# Tuning a minibinder against a CheX-like protein

The target is a chemotaxis phosphatase CheX-like domain-containing protein from Fusobacteriota. Its binding site combines strand edges, which offer backbone hydrogen bonds, with a helical surface of mixed nonpolar and charged side chains.

Target sequence: MNYEKIAVDTISDISEKIIGVKGEASYVCEEISPISVENTTIIIGIAGQIKGQLIFGFTEETVRAIASKMIGQKVEMIDELAMSAIAEFANVLSGNVTINLVESGSKRLGVSPPSIVTGKHMKISTKIKPIHKFKIEYSGIGDITLNIALKEKTNK

Starting minibinder, 65 residues: MIKIRRFKKGEILNLTDEEIEKMPNKELYKELAKKLKALKKELDKLIPGVEYIDEEPDVEIYEEN

Predicted starting complex, target first:
Amino acid sequence: MNYEKIAVDTISDISEKIIGVKGEASYVCEEISPISVENTTIIIGIAGQIKGQLIFGFTEETVRAIASKMIGQKVEMIDELAMSAIAEFANVLSGNVTINLVESGSKRLGVSPPSIVTGKHMKISTKIKPIHKFKIEYSGIGDITLNIALKEKTNK
Amino acid sequence: MIKIRRFKKGEILNLTDEEIEKMPNKELYKELAKKLKALKKELDKLIPGVEYIDEEPDVEIYEEN
Repeated sequence: MNYEKIAVDTISDISEKIIGVKGEASYVCEEISPISVENTTIIIGIAGQIKGQLIFGFTEETVRAIASKMIGQKVEMIDELAMSAIAEFANVLSGNVTINLVESGSKRLGVSPPSIVTGKHMKISTKIKPIHKFKIEYSGIGDITLNIALKEKTNK
Repeated sequence: MIKIRRFKKGEILNLTDEEIEKMPNKELYKELAKKLKALKKELDKLIPGVEYIDEEPDVEIYEEN
């Protein structure tokens, strides 16, 4: 099973249902923990037969643009409203990733609620290897960084 | 300074009256609350049967100069 392809394709396709624009993904690199992340980062944990994290990185401008698309009016501040919108964006995408992983042969997966982290020069350390970094571009809105750290749970 | 906002199921897209009171132009945000409820209803249709876990992601987050 190619977890990264399933996750990236799912996120790209489902994004259109949320913000009206399909994502265009490109591979950037394999990362080594700890990874450098954007100033607004959302972490969603995946547990079960496949475990790890999906890590979404946003610039502030992209947060506002995505939140504006979702709410249907201009969002100028990154307040609780904008945070809630971008959290739901990541939650819906990640939930669909687990649905498609299960449909592709995984058993019993769960997803954590979103954790939004804001700061400068942030690093995230994870024990999951490998970590694959993608850029997902949304025409007219902005781009996001997606770090996928997923591995199959061993029977041990 | 790193700030962490951890959402719980049910908090997302759910502005309370207290949260609206804190916002600039609360009449605008009352109308936004209606839009958010409608938005949440539509988005929930995209994730039927998703299993949520009550565990924080197993990561460490820190600032490096």

Structures and outcomes here all come from computer prediction, not measurement. Each step alters the working design, the best sequence so far, and its substitutions carry forward only if they improve on it. Target residues are labelled as such; all others belong to the binder.

## The strands and their neighbouring loops

Problem 1: With R5L/I53Y, is predicted binding tightened or loosened?

Solution: Seemingly neither, so the starting design stays. L5 keeps the backbone hydrogen bond to target I116 and rests against that residue, but cannot replace arginine's salt bridge to target E80. Y53 trades packing on target V111 and S112 for target A47, with its backbone bond intact. Gains and losses may cancel.

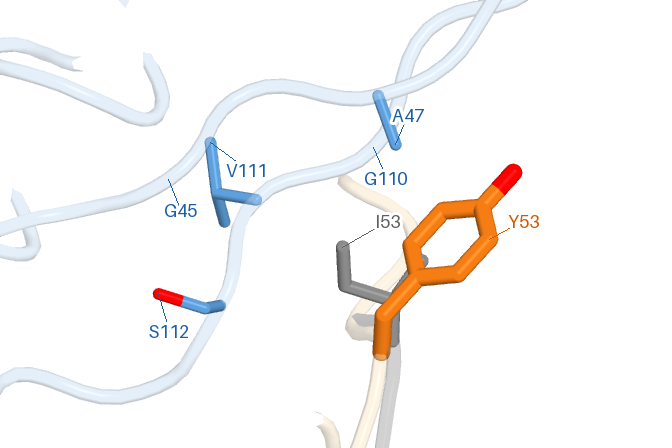
I53Y beside target A47, G110, V111 and S112, with the old side chain gray, the new one orange and target residues blue. In every panel, a dashed line is a polar contact in that particular model; the text follows the consensus of the predictions, so the two can differ.

Problem 2: If I4L were adopted, would it be worth keeping?

Solution: Not especially; predicted binding barely changes, and I4 stays. Isoleucine lies against target V117, whereas leucine, which branches farther from the backbone, only grazes that strand. This particular contact seems to contribute little.

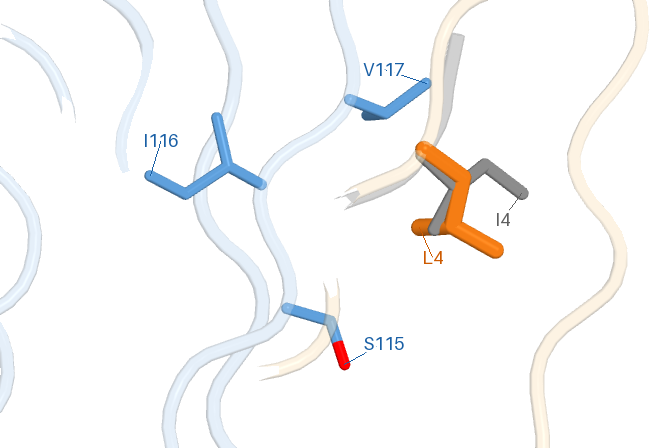
I4L beside target S115, I116 and V117.

Problem 3: Would R5K/E55F make the binder better?

Solution: Probably, yes, and both substitutions enter the working design. K5 preserves arginine's salt bridge and backbone bond. In a loop, E55 hardly reaches target S112, but F55 covers target G45, I46, A47, V111 and S112. Small residues such as glycine and alanine leave room for a ring, making F55 the likelier cause, though it is not tested alone. K40 also gains a salt bridge to target E88.

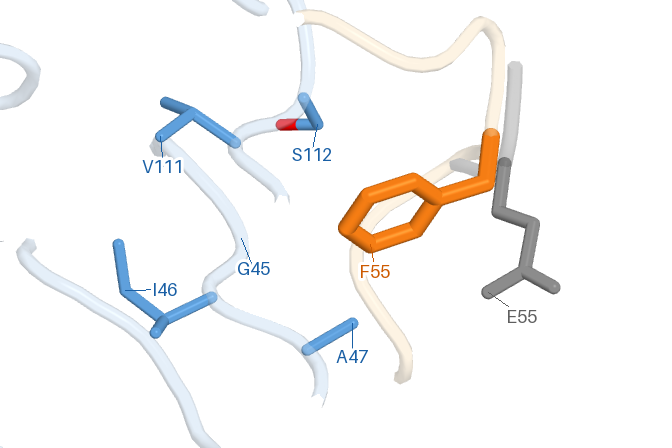
E55F with target G45, I46, A47, V111 and S112.

Problem 4: With I12Q/K40R/F55E/Y62E, does the binder become less sticky?

Solution: Yes, less sticky in the model, so the set is dropped. E55 gives up the ring's packing, R40 loses the salt bridge to target E88, and E62 keeps its backbone bond but no longer lies against target P34 and K123. Q12 loses only a faint touch. The blame cannot be assigned to any one substitution.

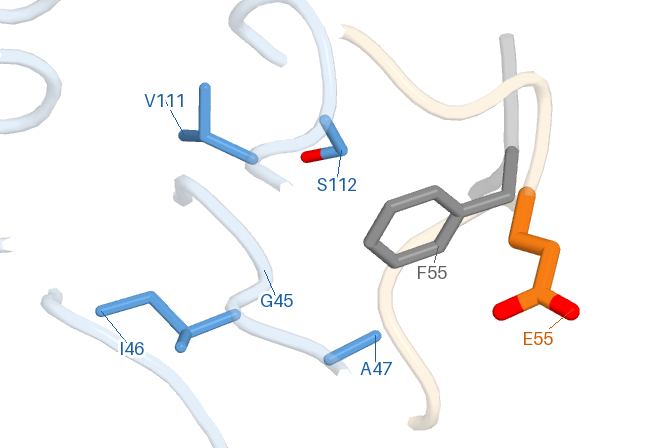
F55E with target G45, I46, A47, V111 and S112.

## The loops facing the target's helices

Problem 5: Does I12F/V50F tighten or loosen predicted binding?

Solution: It loosens it greatly, by the look of it, and neither is kept. F12 reaches target E88, where I12 only brushes target S84. F50 retains valine's contacts with target G95 and V111 but loses target I99. Next door, E51 loses its salt bridge to target R108 and its backbone bond to target V111, suggesting that the loop is disturbed.

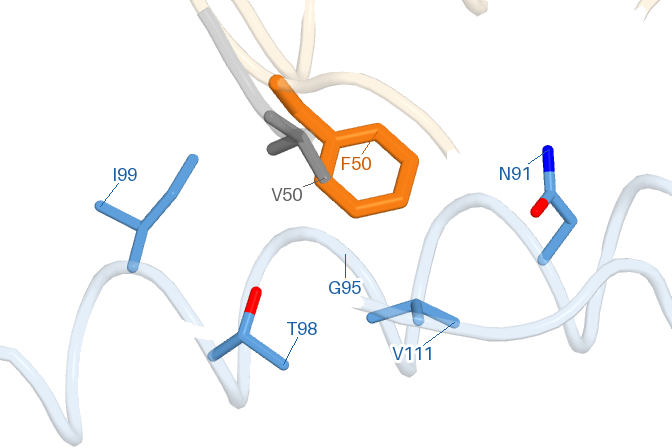
V50F among target G95, T98, I99 and V111.

Problem 6: Would V50F alone be worth keeping?

Solution: No, predicted binding declines with it. Phenylalanine meets the same target residues as valine, G95, I99 and V111, so its partners do not explain the drop. Nearby I47 shifts from target V92 to target I99, a hint that the ring is too bulky here.

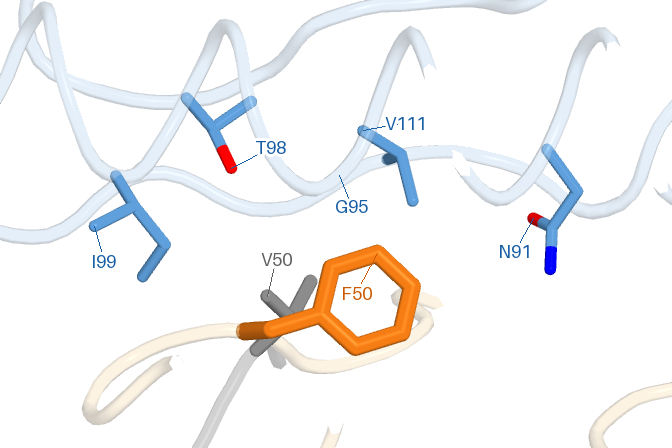
V50F alone, near target G95, I99 and V111.

Problem 7: Would F7Y/K8R improve the binder?

Solution: Probably not; it looks worse and is set aside. Y7 adds hydrogen bonding to target S84 but loses phenylalanine's packing against target P114. Position 8 only skims target P113 either way. Burying a hydroxyl may cost more than the new bonding repays, though K8R could also contribute.

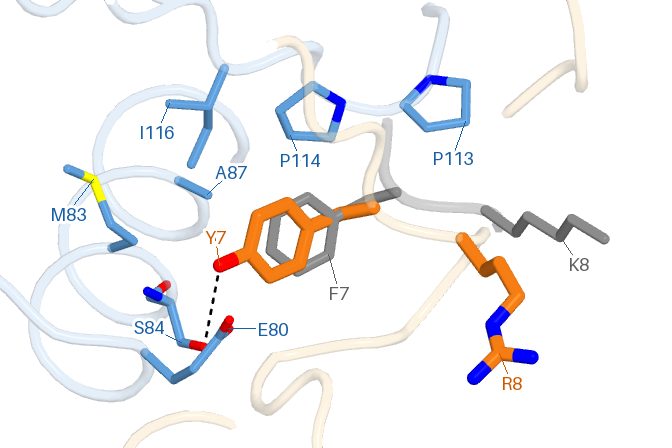
F7Y/K8R near target S84, A87, P113, P114 and I116.

Problem 8: Is the V50N/P57V variant less sticky toward the target?

Solution: Yes, it is predicted to be far less sticky, and is discarded. Polar N50 keeps target G95 but lets go of the nonpolar target I99 and V111. V57 exchanges target I43 for target Q53 and removes proline's restraint on the loop. Lost hydrophobic contact and added flexibility are both plausible causes.

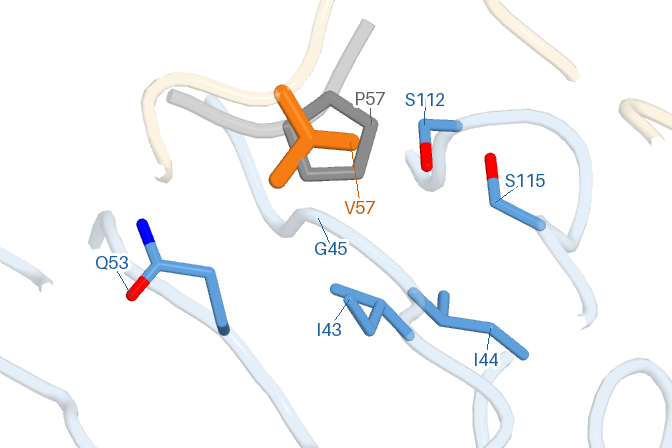
P57V near target I43, G45 and Q53.

## The binder's second helix and the strand beyond it

Problem 9: With K35R, is modelled binding tighter or looser?

Solution: Looser, apparently, so K35 stays. Lysine hydrogen-bonds to target Q73, while arginine leans on target I71 instead, and the salt bridge from K40 to target E88 disappears. The charge is unchanged, so arginine's broader tip may simply fit less well.

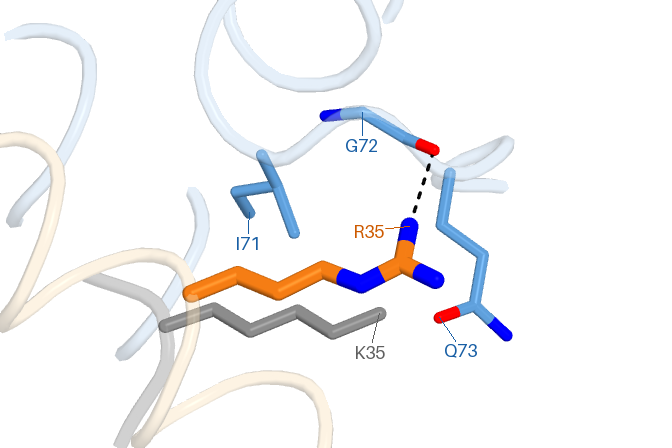
K35R beside target I71, G72 and Q73.

Problem 10: If L32Q/Y52E were adopted, would it help?

Solution: Not especially; computed binding barely moves, and the working design stands. Q32 remains on target L81 and swaps target Q73 for target I71. E52 keeps target V111 but loses tyrosine's packing and hydrogen bonding with target N91. Those interactions appear dispensable, or are offset elsewhere.

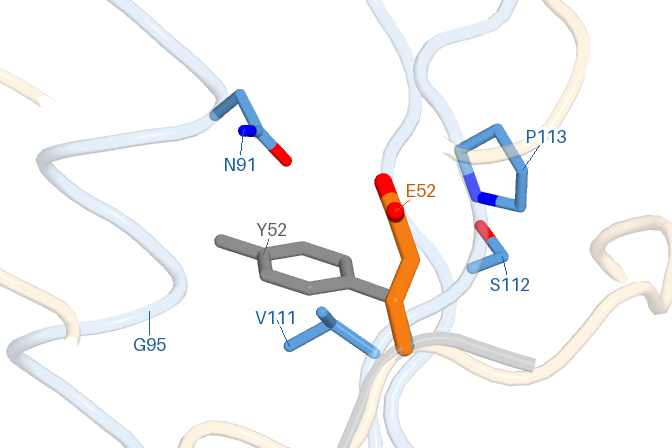
Y52E near target N91, V111 and P113.

Problem 11: Would L32H make the binder better?

Solution: Probably not; it looks unchanged, so L32 stays. Histidine leaves target L81, touches target I71 and hydrogen-bonds to target Q73. K35 loses its own bond to that glutamine, so one partner may merely replace another.

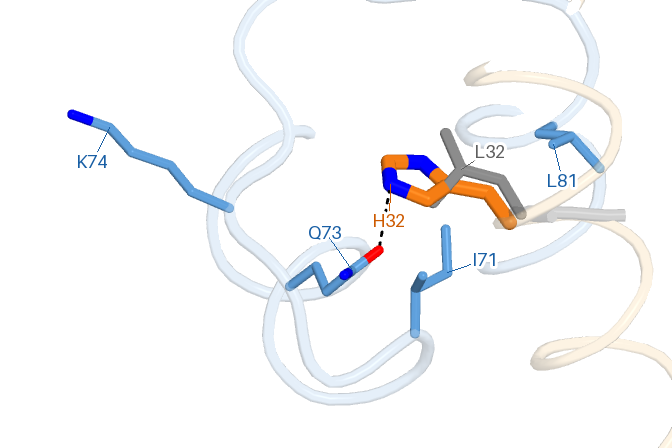
L32H among target I71, Q73, K74 and L81.

Problem 12: Does K40Y make the binder less sticky?

Solution: Yes, according to the prediction, and K40 is retained. Tyrosine replaces the salt bridge to target E88 with a hydrogen bond and reaches target V92. Along the helix, L39 loses target M70 and L43 loses target I18. Since that salt bridge vanishes harmlessly in steps 10 and 11, the disturbed packing may matter more.

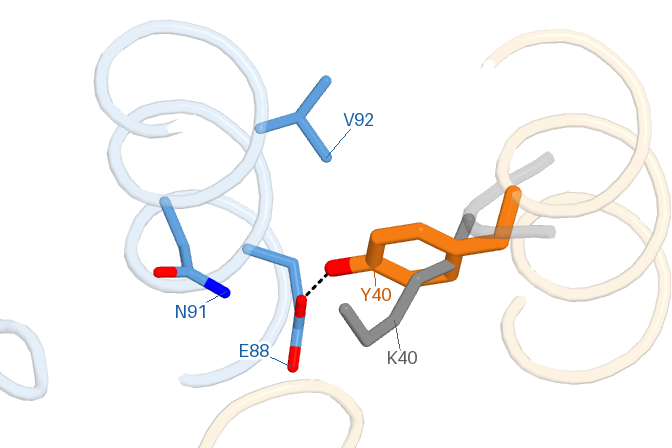
K40Y near target E88, N91 and V92, with the old binder overlaid on the new pose.

## Around the helical face

Problem 13: With I12F/L15K/Y52E/E63Q, is predicted binding tightened or loosened?

Solution: Tightened, by the look of it, and the whole set joins the working design. F12 settles against target L81, S84 and E88, where isoleucine makes scant contact. Q63 turns a glancing approach into a hydrogen bond with the backbone of target K120. K15 gives up leucine's packing on target E80 and L81, E52 trades target N91 for target P113, and N25 gains a bond to target D79. No substitution can claim the gain alone.

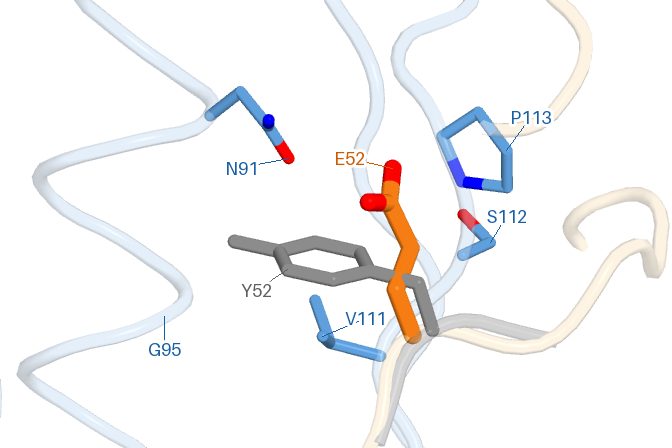
Y52E beside target N91, V111, S112 and P113.

Problem 14: Would N25D/V50Y/E52P/E60D be worth adopting?

Solution: No, predicted binding declines sharply. D25 loses target D79 and L81, perhaps through repulsion between the aspartates. Valine at 50 now sits against target T98, I99 and V102, which tyrosine abandons for target G95 and V111. P52 loses target V111, and proline generally suits strands poorly. D60 keeps its backbone bond to target S125.

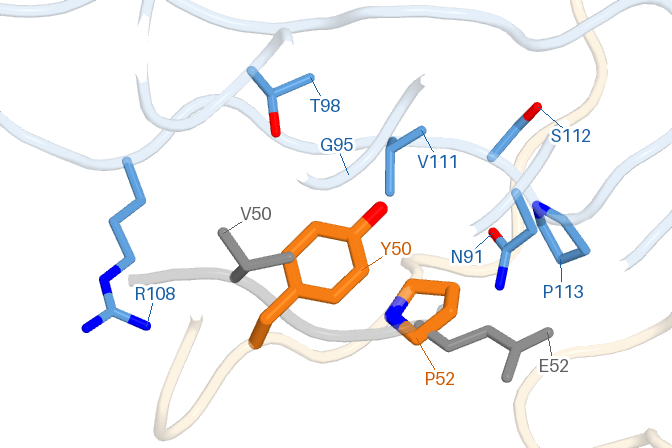
V50Y/E52P near target G95, T98, V111 and P113, with the old binder overlaid on the new pose.

Problem 15: Would L32Q on its own make the binder better?

Solution: Probably, yes, and it is carried forward. In the current pose L32 touches target M70 and A85, while Q32 lies along target I71, Q73 and L81. K35 regains its bond to target Q73, and K15 forms a salt bridge with target E80. Glutamine may suit this partly polar edge, although the neutral results of steps 10 and 11 suggest that the benefit depends on the surrounding sequence.

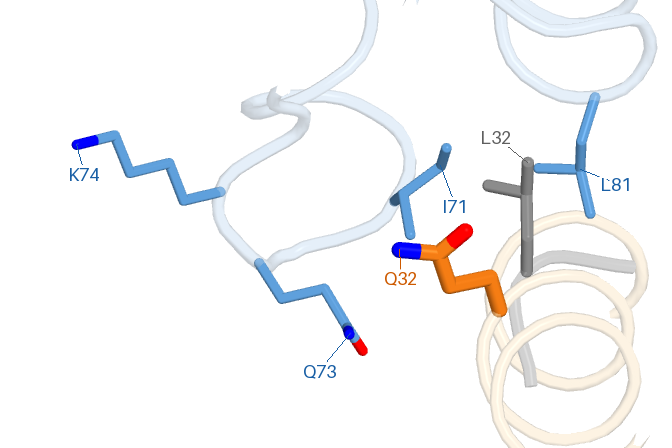
L32Q among target I71, Q73 and L81, with the old binder overlaid on the new pose.

## The outer strands and the helix between them

Problem 16: With K3H/E42V, does the binder become less sticky?

Solution: Yes, less sticky in the model, so both are left behind. H3 keeps lysine's backbone bond to target T118, and position 42 has no lasting target contact either way. L46 loses its backbone bond to target N96, but contacts at the substituted positions do not explain the decline.

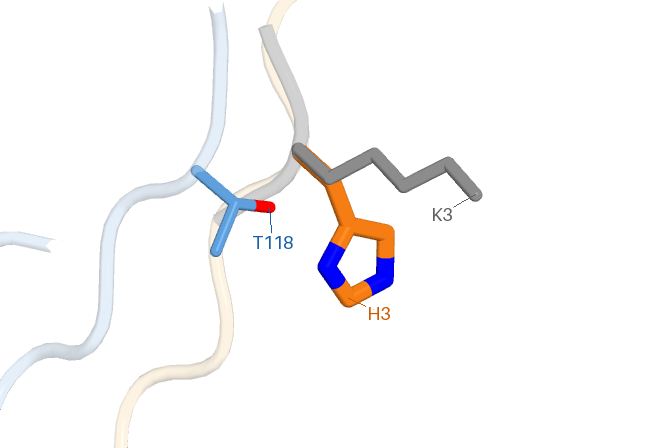
K3H beside target T118.

Problem 17: Does R6N/L13Y/L39Y/V59Y tighten or loosen predicted binding?

Solution: It appears to loosen it greatly, and none is kept. N6 preserves the bond to target S115, and Y13 reaches target E80. Y39 adds hydrogen bonding to the backbone of target K17 and I18, while Y59 adds target I43, S115 and T126. However, Q32 loses target L81, L36 loses target M70 and P57 loses target I43. The large rings may win their contacts by displacing others.

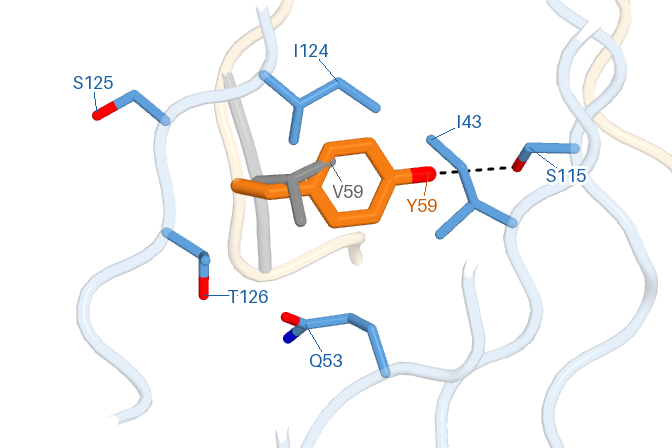
V59Y among target I43, Q53, S115, I124 and T126.

## The whole interface

The best design is the one from step 15, carrying R5K/I12F/L15K/L32Q/Y52E/E55F/E63Q. It is predicted to bind far better than the start, and its interface is modelled with confidence.

Final sequence: MIKIKRFKKGEFLNKTDEEIEKMPNKELYKEQAKKLKALKKELDKLIPGVEEIDFEPDVEIYQEN

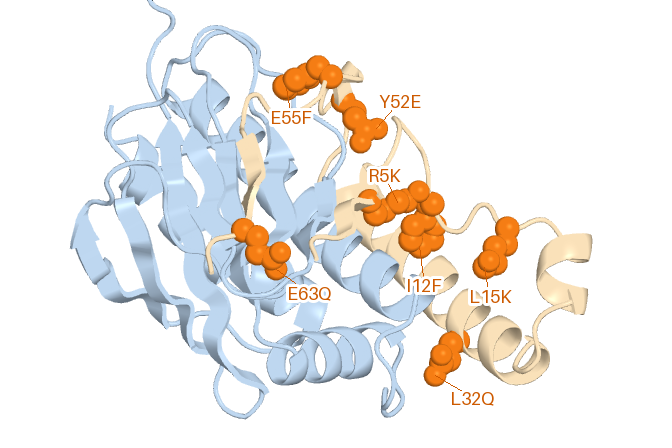
The final complex, with the target pale blue, the binder pale orange and side chains that differ from the start as orange spheres.

The predictions favor a binder anchored by backbone pairing: positions 3, 5 and 7 along target P114 to T118, positions 51 and 53 with target V111, and positions 60, 62 and 64 along target H121 to S125. Nonpolar L36, L39, L43, L46 and I47 cover the target's helices, while P57, V59 and I61 rest on its strands.

On that frame, they favor compact valine at 50 over phenylalanine, lysines at 35 and 40 facing target Q73 and E88, and, in the final setting, glutamine at 32. Phenylalanine looks suitable at 55, over target G45 and A47, and at 7, although that evidence comes from combined substitutions. Positions 4, 5 and 53 seem more forgiving.

Every variant with a ring or a polar residue at 50 fares worse, as do those with tyrosine at 39 or 40. The predictions argue against adding bulk or hydrogen bonds at the expense of packing already in place.